The target is a DUF1036 domain-containing protein from unclassified Okeania, possibly one domain of it.

Target sequence: MFKFNFVARLTAITLLATTSIPLISLPAHAKVRGLKVCNDSHERVSVALAKKSGNSWVSSGWWNIDPGDCKKLIDGKVKNRTYGIYARGLRGGVWPRNKPLCVENSRFEYHYADSSCAYGKWVRFNIIRPGKMKYTYRLTPRR

Starting binder: YRVEEEKFTDREKERIVRRLLRYIERRRGVSLRGVDPDEVLDLDLSDEDEALLDELQDEAWRERRRRQ

Structure prediction before any mutation:
């Protein structure tokens, strides 16, 4: 007894534009799920995101988040089971963890970020598993 | 500096998804008993069902906060 084509059992249509929204100007979308980072510190923070691609990691940056603000790094359902997050503060704060991956100083996308770092700098990412529901990664100030 | 992760436990996830499924069963007149919650979350839900899932998550988050 299997089931499981819950969507297929129904007409697959329903997914989309069932909301009869005027196309003219949708408000900024609420997205129901995703990966959000909030900066509860007192300094501007830059965040890098990493994800697995096959057997390697790709890192990219930067999302800049002012004190007190949040930013969605991924809108909607996340596609990977695991991600890495690295955050650095403009005044020198860091939230280091244990996975070395490469970043660059300015806007970047670095492939094979776990294997070489000839054009960048190794930093320690936090590996997270956001799950399939809403997820917030909150950066708090030091004690 | 510290990191705090705001995410639901597996138990909370299951409860939220089962509530979603009950609403869908009533609305469509079908039985979804036995559907795996993780498989439901992998589907491309309609905008209506995504909005309902969002409301159920917000309710569950408020419930967790009341217990703390």
């Amino acid at each position: 007894m299997f089931k499981f084509n819950f969507v297929a059992r129904l007409t697959a249509i329903t997914l989309l534009a069932t909301t009869s929204i005027p196309l003219i100007s949708l408000p900024a979308h609420a997205k129901v799920r995703g990966l959000k980072v909030c900066n509860d510190s007192h300094e501007r923070v830059s965040v890098a995101l990493a994800k697995k691609s096959g057997n390697s990691w790709v890192s990219s940056g930067w999302w800049n988040i002012d004190p007190g603000d949040c930013k969605k790094l991924i809108d909607g359902k996340v596609k990977n089971r695991t991600y890495g997050i690295y955050a650095r503060g403009l005044r020198g704060g860091v939230w280091p963890r244990n996975k070395p991956l490469c970043v660059e100083n300015s806007r970047f996308e670095y492939h094979y970020a776990d294997s070489s770092c000839a054009y960048g700098k190794w930093v320690r990412f936090n590996i997270i598993r956001p799950g399939k529901m809403k997820y917030t990664y909150r950066l708090t100030p030091r004690r | 500096y510290r990191v705090e992760e705001e995410k639901f436990t597996d138990r909370e996830k299951e409860r939220i998804v089962r509530r979603l499924l009950r609403y869908i069963e009533r609305r469509r007149g079908v039985s979804l008993r036995g559907v795996d919650p993780d498989e439901v979350l992998d589907l491309d839900l309609s905008d209506e069902d995504e909005a309902l899932l969002d409301e159920l998550q917000d309710e569950a988050w408020r419930e967790r906060r009341r217990r703390q």

All structures and effects described here come from a prediction model, and real binding may differ.

## Trial 1

D to R at position 38, S to D at position 46 and Q to E at position 57 together rank far lower than the starting design. Binder D38 only grazes target K132, and R38 makes no lasting contact. Position 46 stays off the target, while E57 keeps glutamine's contacts with target M133 and K134. Binder D42 stops packing against K132, possibly because the new arginine disfavors a nearby lysine, but these small changes hardly explain so large a drop.

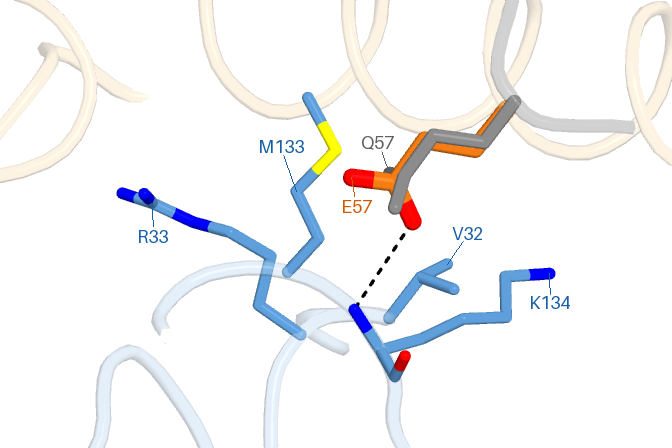
Q to E at position 57 near target M133 and K134, with the old side chain gray, the new one orange and target residues blue. Each close-up shows one of several predicted models, with close polar atoms joined by dashes; a bond that most other predictions lack is treated as absent in the text.

## Trial 2

Y to G at position 1 with E to K at position 4 is predicted to diminish binding sharply. Binder Y1 hydrogen bonds to target E43 and lies against G93, W95, P141 and R142. Glycine replaces all this with a backbone hydrogen bond to target V94. K4 retains backbone pairing with target R138 but leaves T140. The binder shifts, and its R2, E5 and K7 each lose a hydrogen bond. Losing the aromatic ring plausibly loosens the strand, though neither substitution is tested alone.

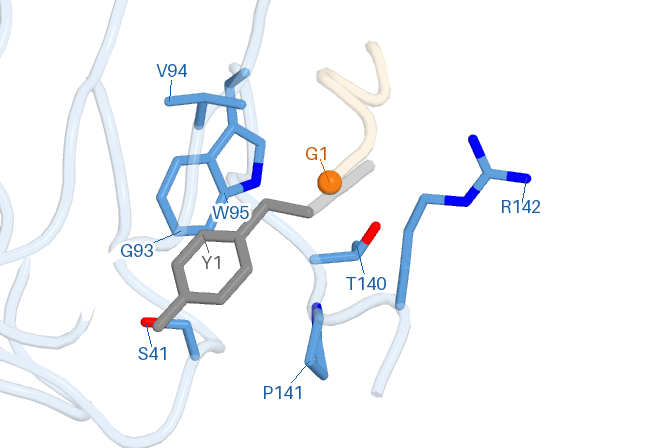
Y to G at position 1, with target G93, V94, W95, P141 and R142.

## Trial 3

F to L at position 8, L to F at position 41 and E to N at position 50 rank much lower, and the model cannot place the binder reliably. In the running best, binder F8 and L41 both touch target M133, and E50 forms a salt bridge with target R33. Reshaping two hydrophobic contacts while removing a charge pair may be more than this patch tolerates.

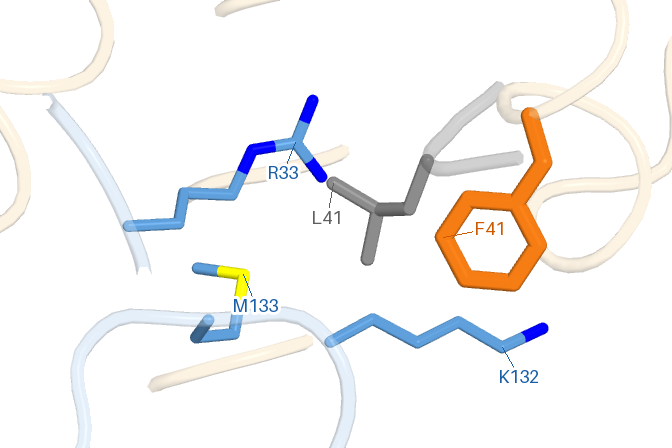
L to F at position 41, overlaid on the earlier pose beside target R33, K132 and M133.

## Trial 4

A large fall in predicted binding follows Y to W at position 1 and Q to D at position 57. No dependable pose emerges. Tryptophan is aromatic but lacks the hydroxyl that tyrosine can offer target E43. Aspartate is shorter than glutamine and may not reach the backbone of target K134.

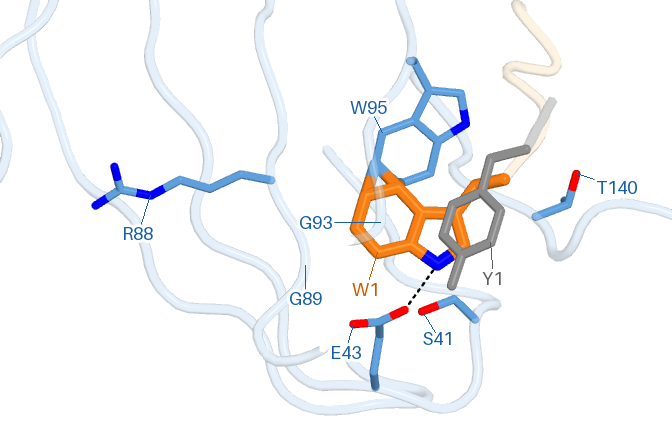
Y to W at position 1, with target E43, G93 and W95.

## Trial 5

With R to S at position 2, D to E at position 54 and Q to M at position 57, the design ranks far lower and its placement is uncertain. Binder R2 bonds through its backbone to target W95 and T140 and packs against R143, which serine is probably too short to reach. E54 preserves the charge that pairs with target K134, but methionine lacks the amide with which Q57 can bond to that residue's backbone.

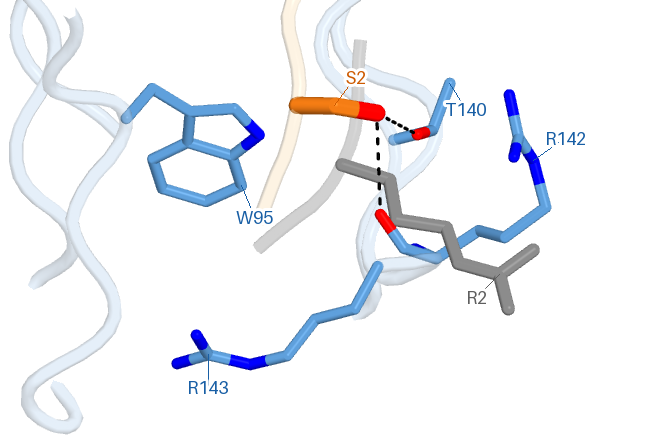
R to S at position 2, with target W95, T140, R142 and R143.

## Trial 6

I to Q at position 24 and L to E at position 32 are predicted to diminish binding greatly, leaving no trustworthy pose. Neither original binder residue holds a steady contact with the target. Both are hydrophobic, so polar replacements may weaken the binder's own fold.

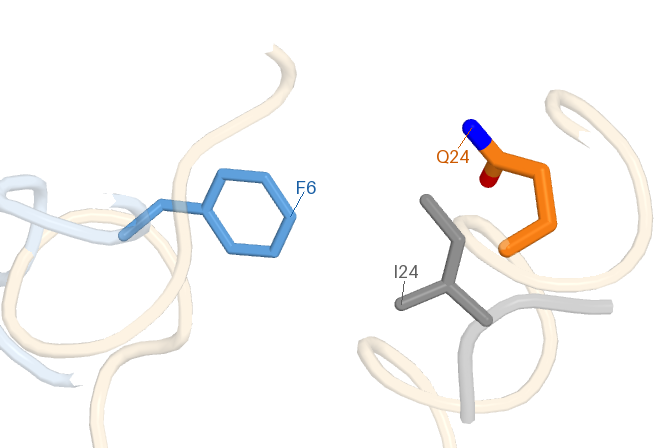
I to Q at position 24, overlaid on the earlier pose near target F6.

## Trial 7

K to I at position 13 with D to P at position 42 ranks lower. Binder I13 touches target M133 as lysine does. P42 keeps the backbone hydrogen bond to target K77 but loses aspartate's packing and salt bridge with K132, a plausible cost. The pose also moves, giving binder E4 a salt bridge with target R142 while bringing binder R2 close to that same positive charge.

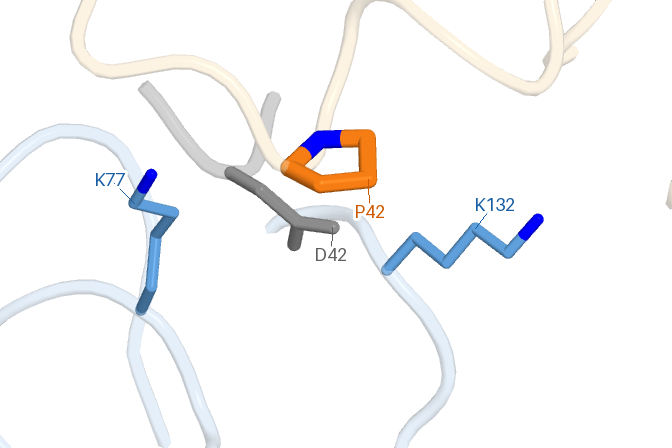
D to P at position 42, with target K77 and K132.

## Trial 8

E to F at position 5 and K to W at position 7 diminish predicted binding steeply. The variant has no convincing pose. In the running best, binder E5 hydrogen bonds to target Y135, while K7 rests against P130 and Y135 and bonds to the backbone of R129. Two bulky rings probably cannot reproduce what these flexible, polar side chains do.

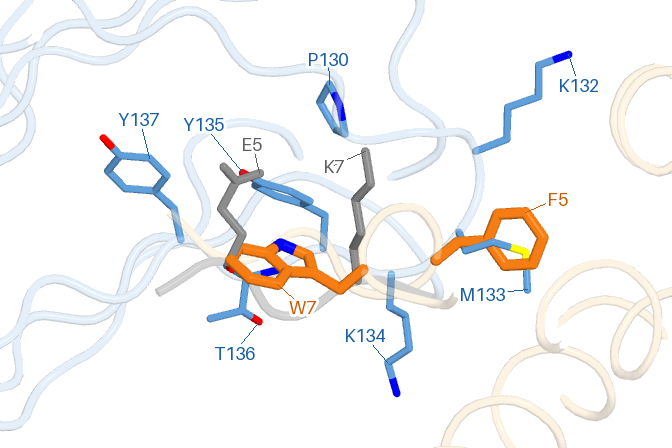
K to W at position 7 and E to F at position 5, overlaid on the earlier pose near target P130, Y135 and Y137.

## Trial 9

E to K at position 4, R to A at position 33 and W to L at position 61 are predicted to boost binding, and all three enter the running best. Binder K4 keeps the backbone pairing with target R138 and gives up packing on T140, while binder E6 gains packing against R138. Binder positions 33 and 61 have no steady target contact before or after, so the contacts explain little. K4 also appears in trial 2, which casts more suspicion on the glycine there.

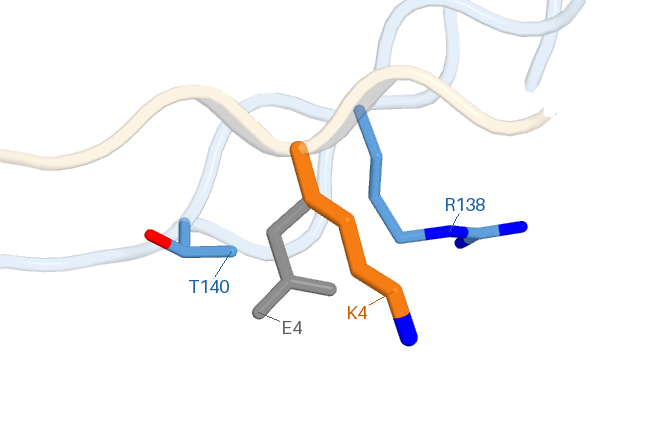
E to K at position 4, with target R138 and T140.

## Trial 10

The pair R to T at position 2 and D to E at position 54 ranks below the new running best. Binder T2 retains the backbone bonds to target W95 and T140 and adds a hydrogen bond to T140. E54 still touches target V32 and forms a salt bridge with K134, but binder Q57 no longer packs against K134. The longer glutamate may disturb its neighbor, although the pair cannot be separated.

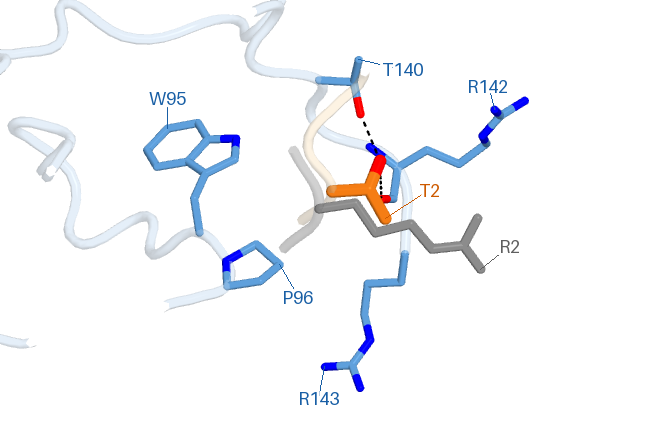
R to T at position 2 near target W95 and T140, with the old binder overlaid on the new pose.

## Trial 11

Predicted binding is greatly diminished by L to W at position 41 with D to F at position 44. Binder L41 packs against target K132 and M133 and bonds through its backbone to R33. Tryptophan instead lies against target V78 through R81, G131 and K132, and F44 loses aspartate's salt bridge with target K77. The binder shifts, and its D42 loses its hydrogen bond to K77. New salt bridges form, but apparently do not compensate.

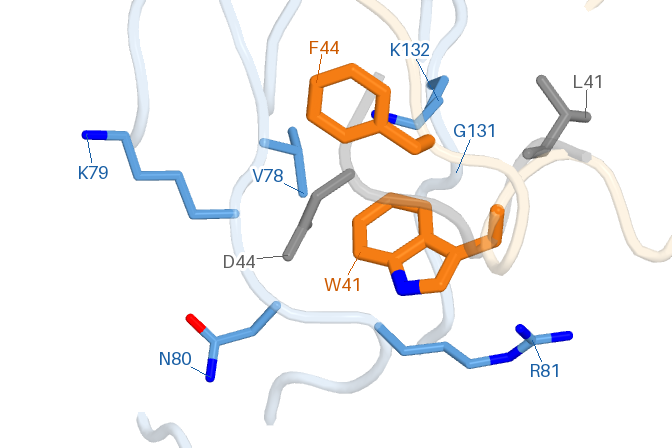
L to W at position 41 and D to F at position 44 near target V78 through R81 and K132, with the old binder overlaid on the new pose.

## Trial 12

E to R at position 6 plus F to W at position 8 ranks far lower, with no reliable placement. Binder E6 pairs with the backbone of target T136 and forms a salt bridge with R138, so arginine would turn attraction into repulsion. Tryptophan may also be too large where F8 meets target M133.

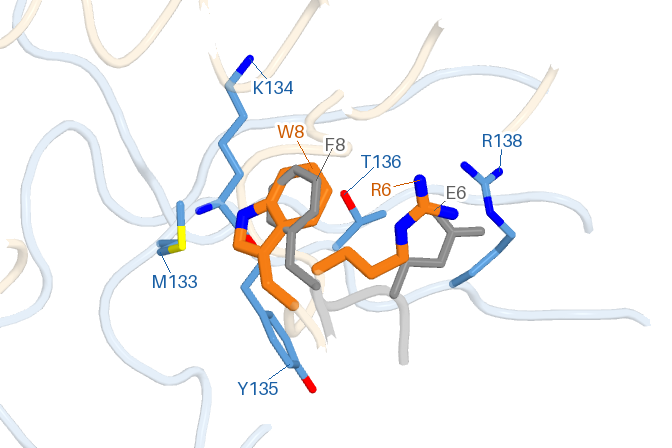
E to R at position 6 and F to W at position 8, overlaid on the earlier pose near target M133, T136 and R138.

## Trial 13

R to I at position 2 and L to D at position 41 are predicted to diminish binding markedly. Binder I2 keeps its backbone bonds to target T140 but loses the one to W95. D41 leaves target R33, K132 and M133 for R81 and G131, and the pose shifts much as in trial 11. Both trials replace L41, suggesting that a moderately sized hydrophobic residue helps seat this helix.

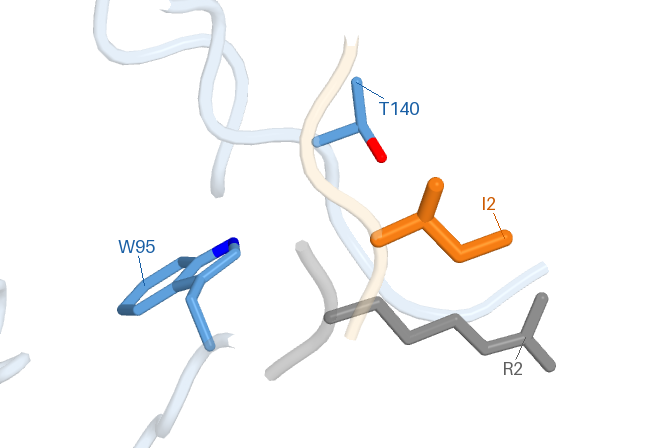
R to I at position 2, with target W95 and T140.

## Trial 14

K to E at position 4 and L to W at position 61, both restoring starting residues, rank lower. Binder E4 regains packing on target T140, and W61 makes no steady contact. Binder E6 stops packing against target R138, and D54 moves from target V32 to K31. Since binder A33 remains, K4, L61 or both evidently contribute to the gain in trial 9.

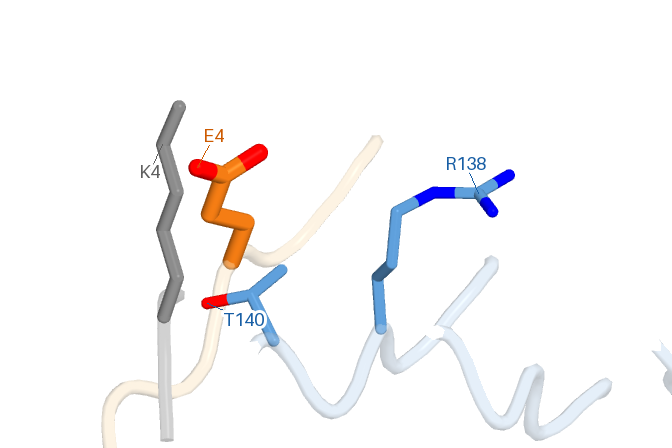
K to E at position 4, with target R138 and T140.

## Trial 15

L to K at position 21 with S to D at position 46 boosts predicted binding, and both join the running best. Neither position steadily touches the target before or after, so the effect is probably indirect. The third helix rearranges its contacts: binder E50 gains packing on target K31, D54 a hydrogen bond to the backbone of V32, and Q57 packing on V32. In exchange, D54 loses its salt bridge with target K134, and Q57 its packing on M133 and K134. D46 also appears in trial 1, so it is not harmful in every setting.

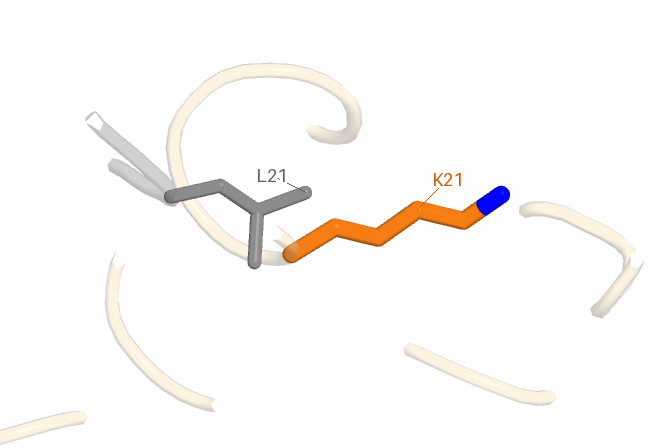
L to K at position 21, with no target residue close enough to draw.

## Trial 16

Combining I to R at position 16 with D to Y at position 54 ranks much lower and leaves the binder's position unresolved. Arginine puts a charge where binder I16 makes a hydrophobic contact with target M133. Tyrosine may crowd the spot where the small D54 fits against target K31 and V32.

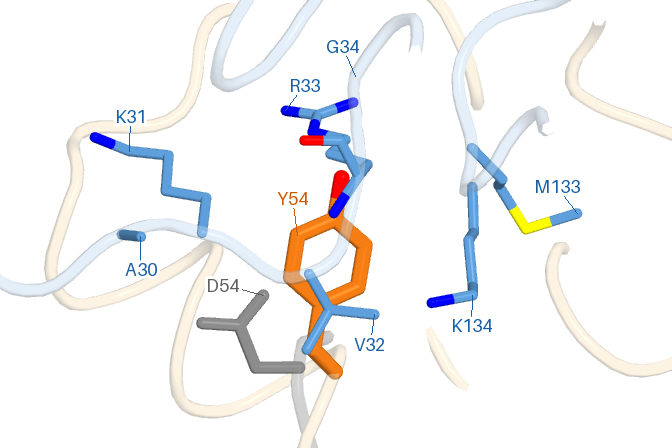
D to Y at position 54, overlaid on the earlier pose near target K31, V32 and R33.

## The final design

The overall best comes from trial 15 and carries K4, K21, A33, D46 and L61. It ranks far higher than the start, with a confidently predicted interface in which L61 now touches target K134.

Final sequence: YRVKEEKFTDREKERIVRRLKRYIERRRGVSLAGVDPDEVLDLDLDDEDEALLDELQDEALRERRRRQ

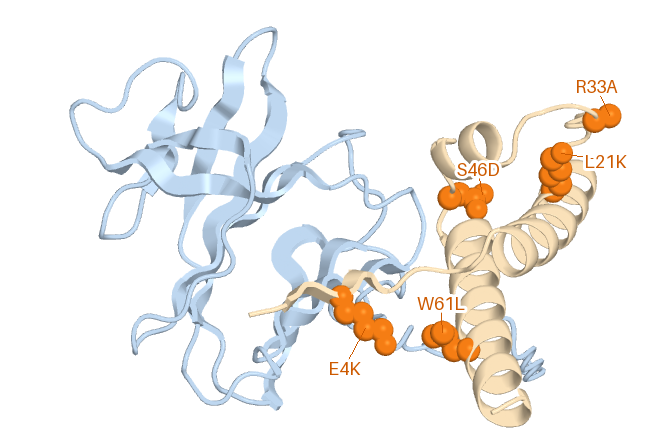
The final complex, with the target pale blue, the binder pale orange and side chains that differ from the start as orange spheres.

## What the target wants

The predictions favor a binder strand whose positions 2, 4 and 6 pair with the backbone of target T140, R138 and T136. They favor tyrosine at position 1 for target E43 and W95, arginine at 2, valine at 3 against W95 and Y137, flexible polar residues at 5 and 7 beside Y135, and an acid at 6 facing R138.

Around target M133, they favor the hydrophobic binder residues F8, I16 and L41. Acids at binder positions 42, 44 and 50 complement target K132, K77 and R33, while a compact D54 and the amide of Q57 meet the backbones of V32 and K134.

Because every trial combines substitutions, individual preferences remain inferences. The predictions argue against added bulk or charge around M133, removing the acids at binder positions 6, 42, 44 and 50, and making binder I24 and L32 polar.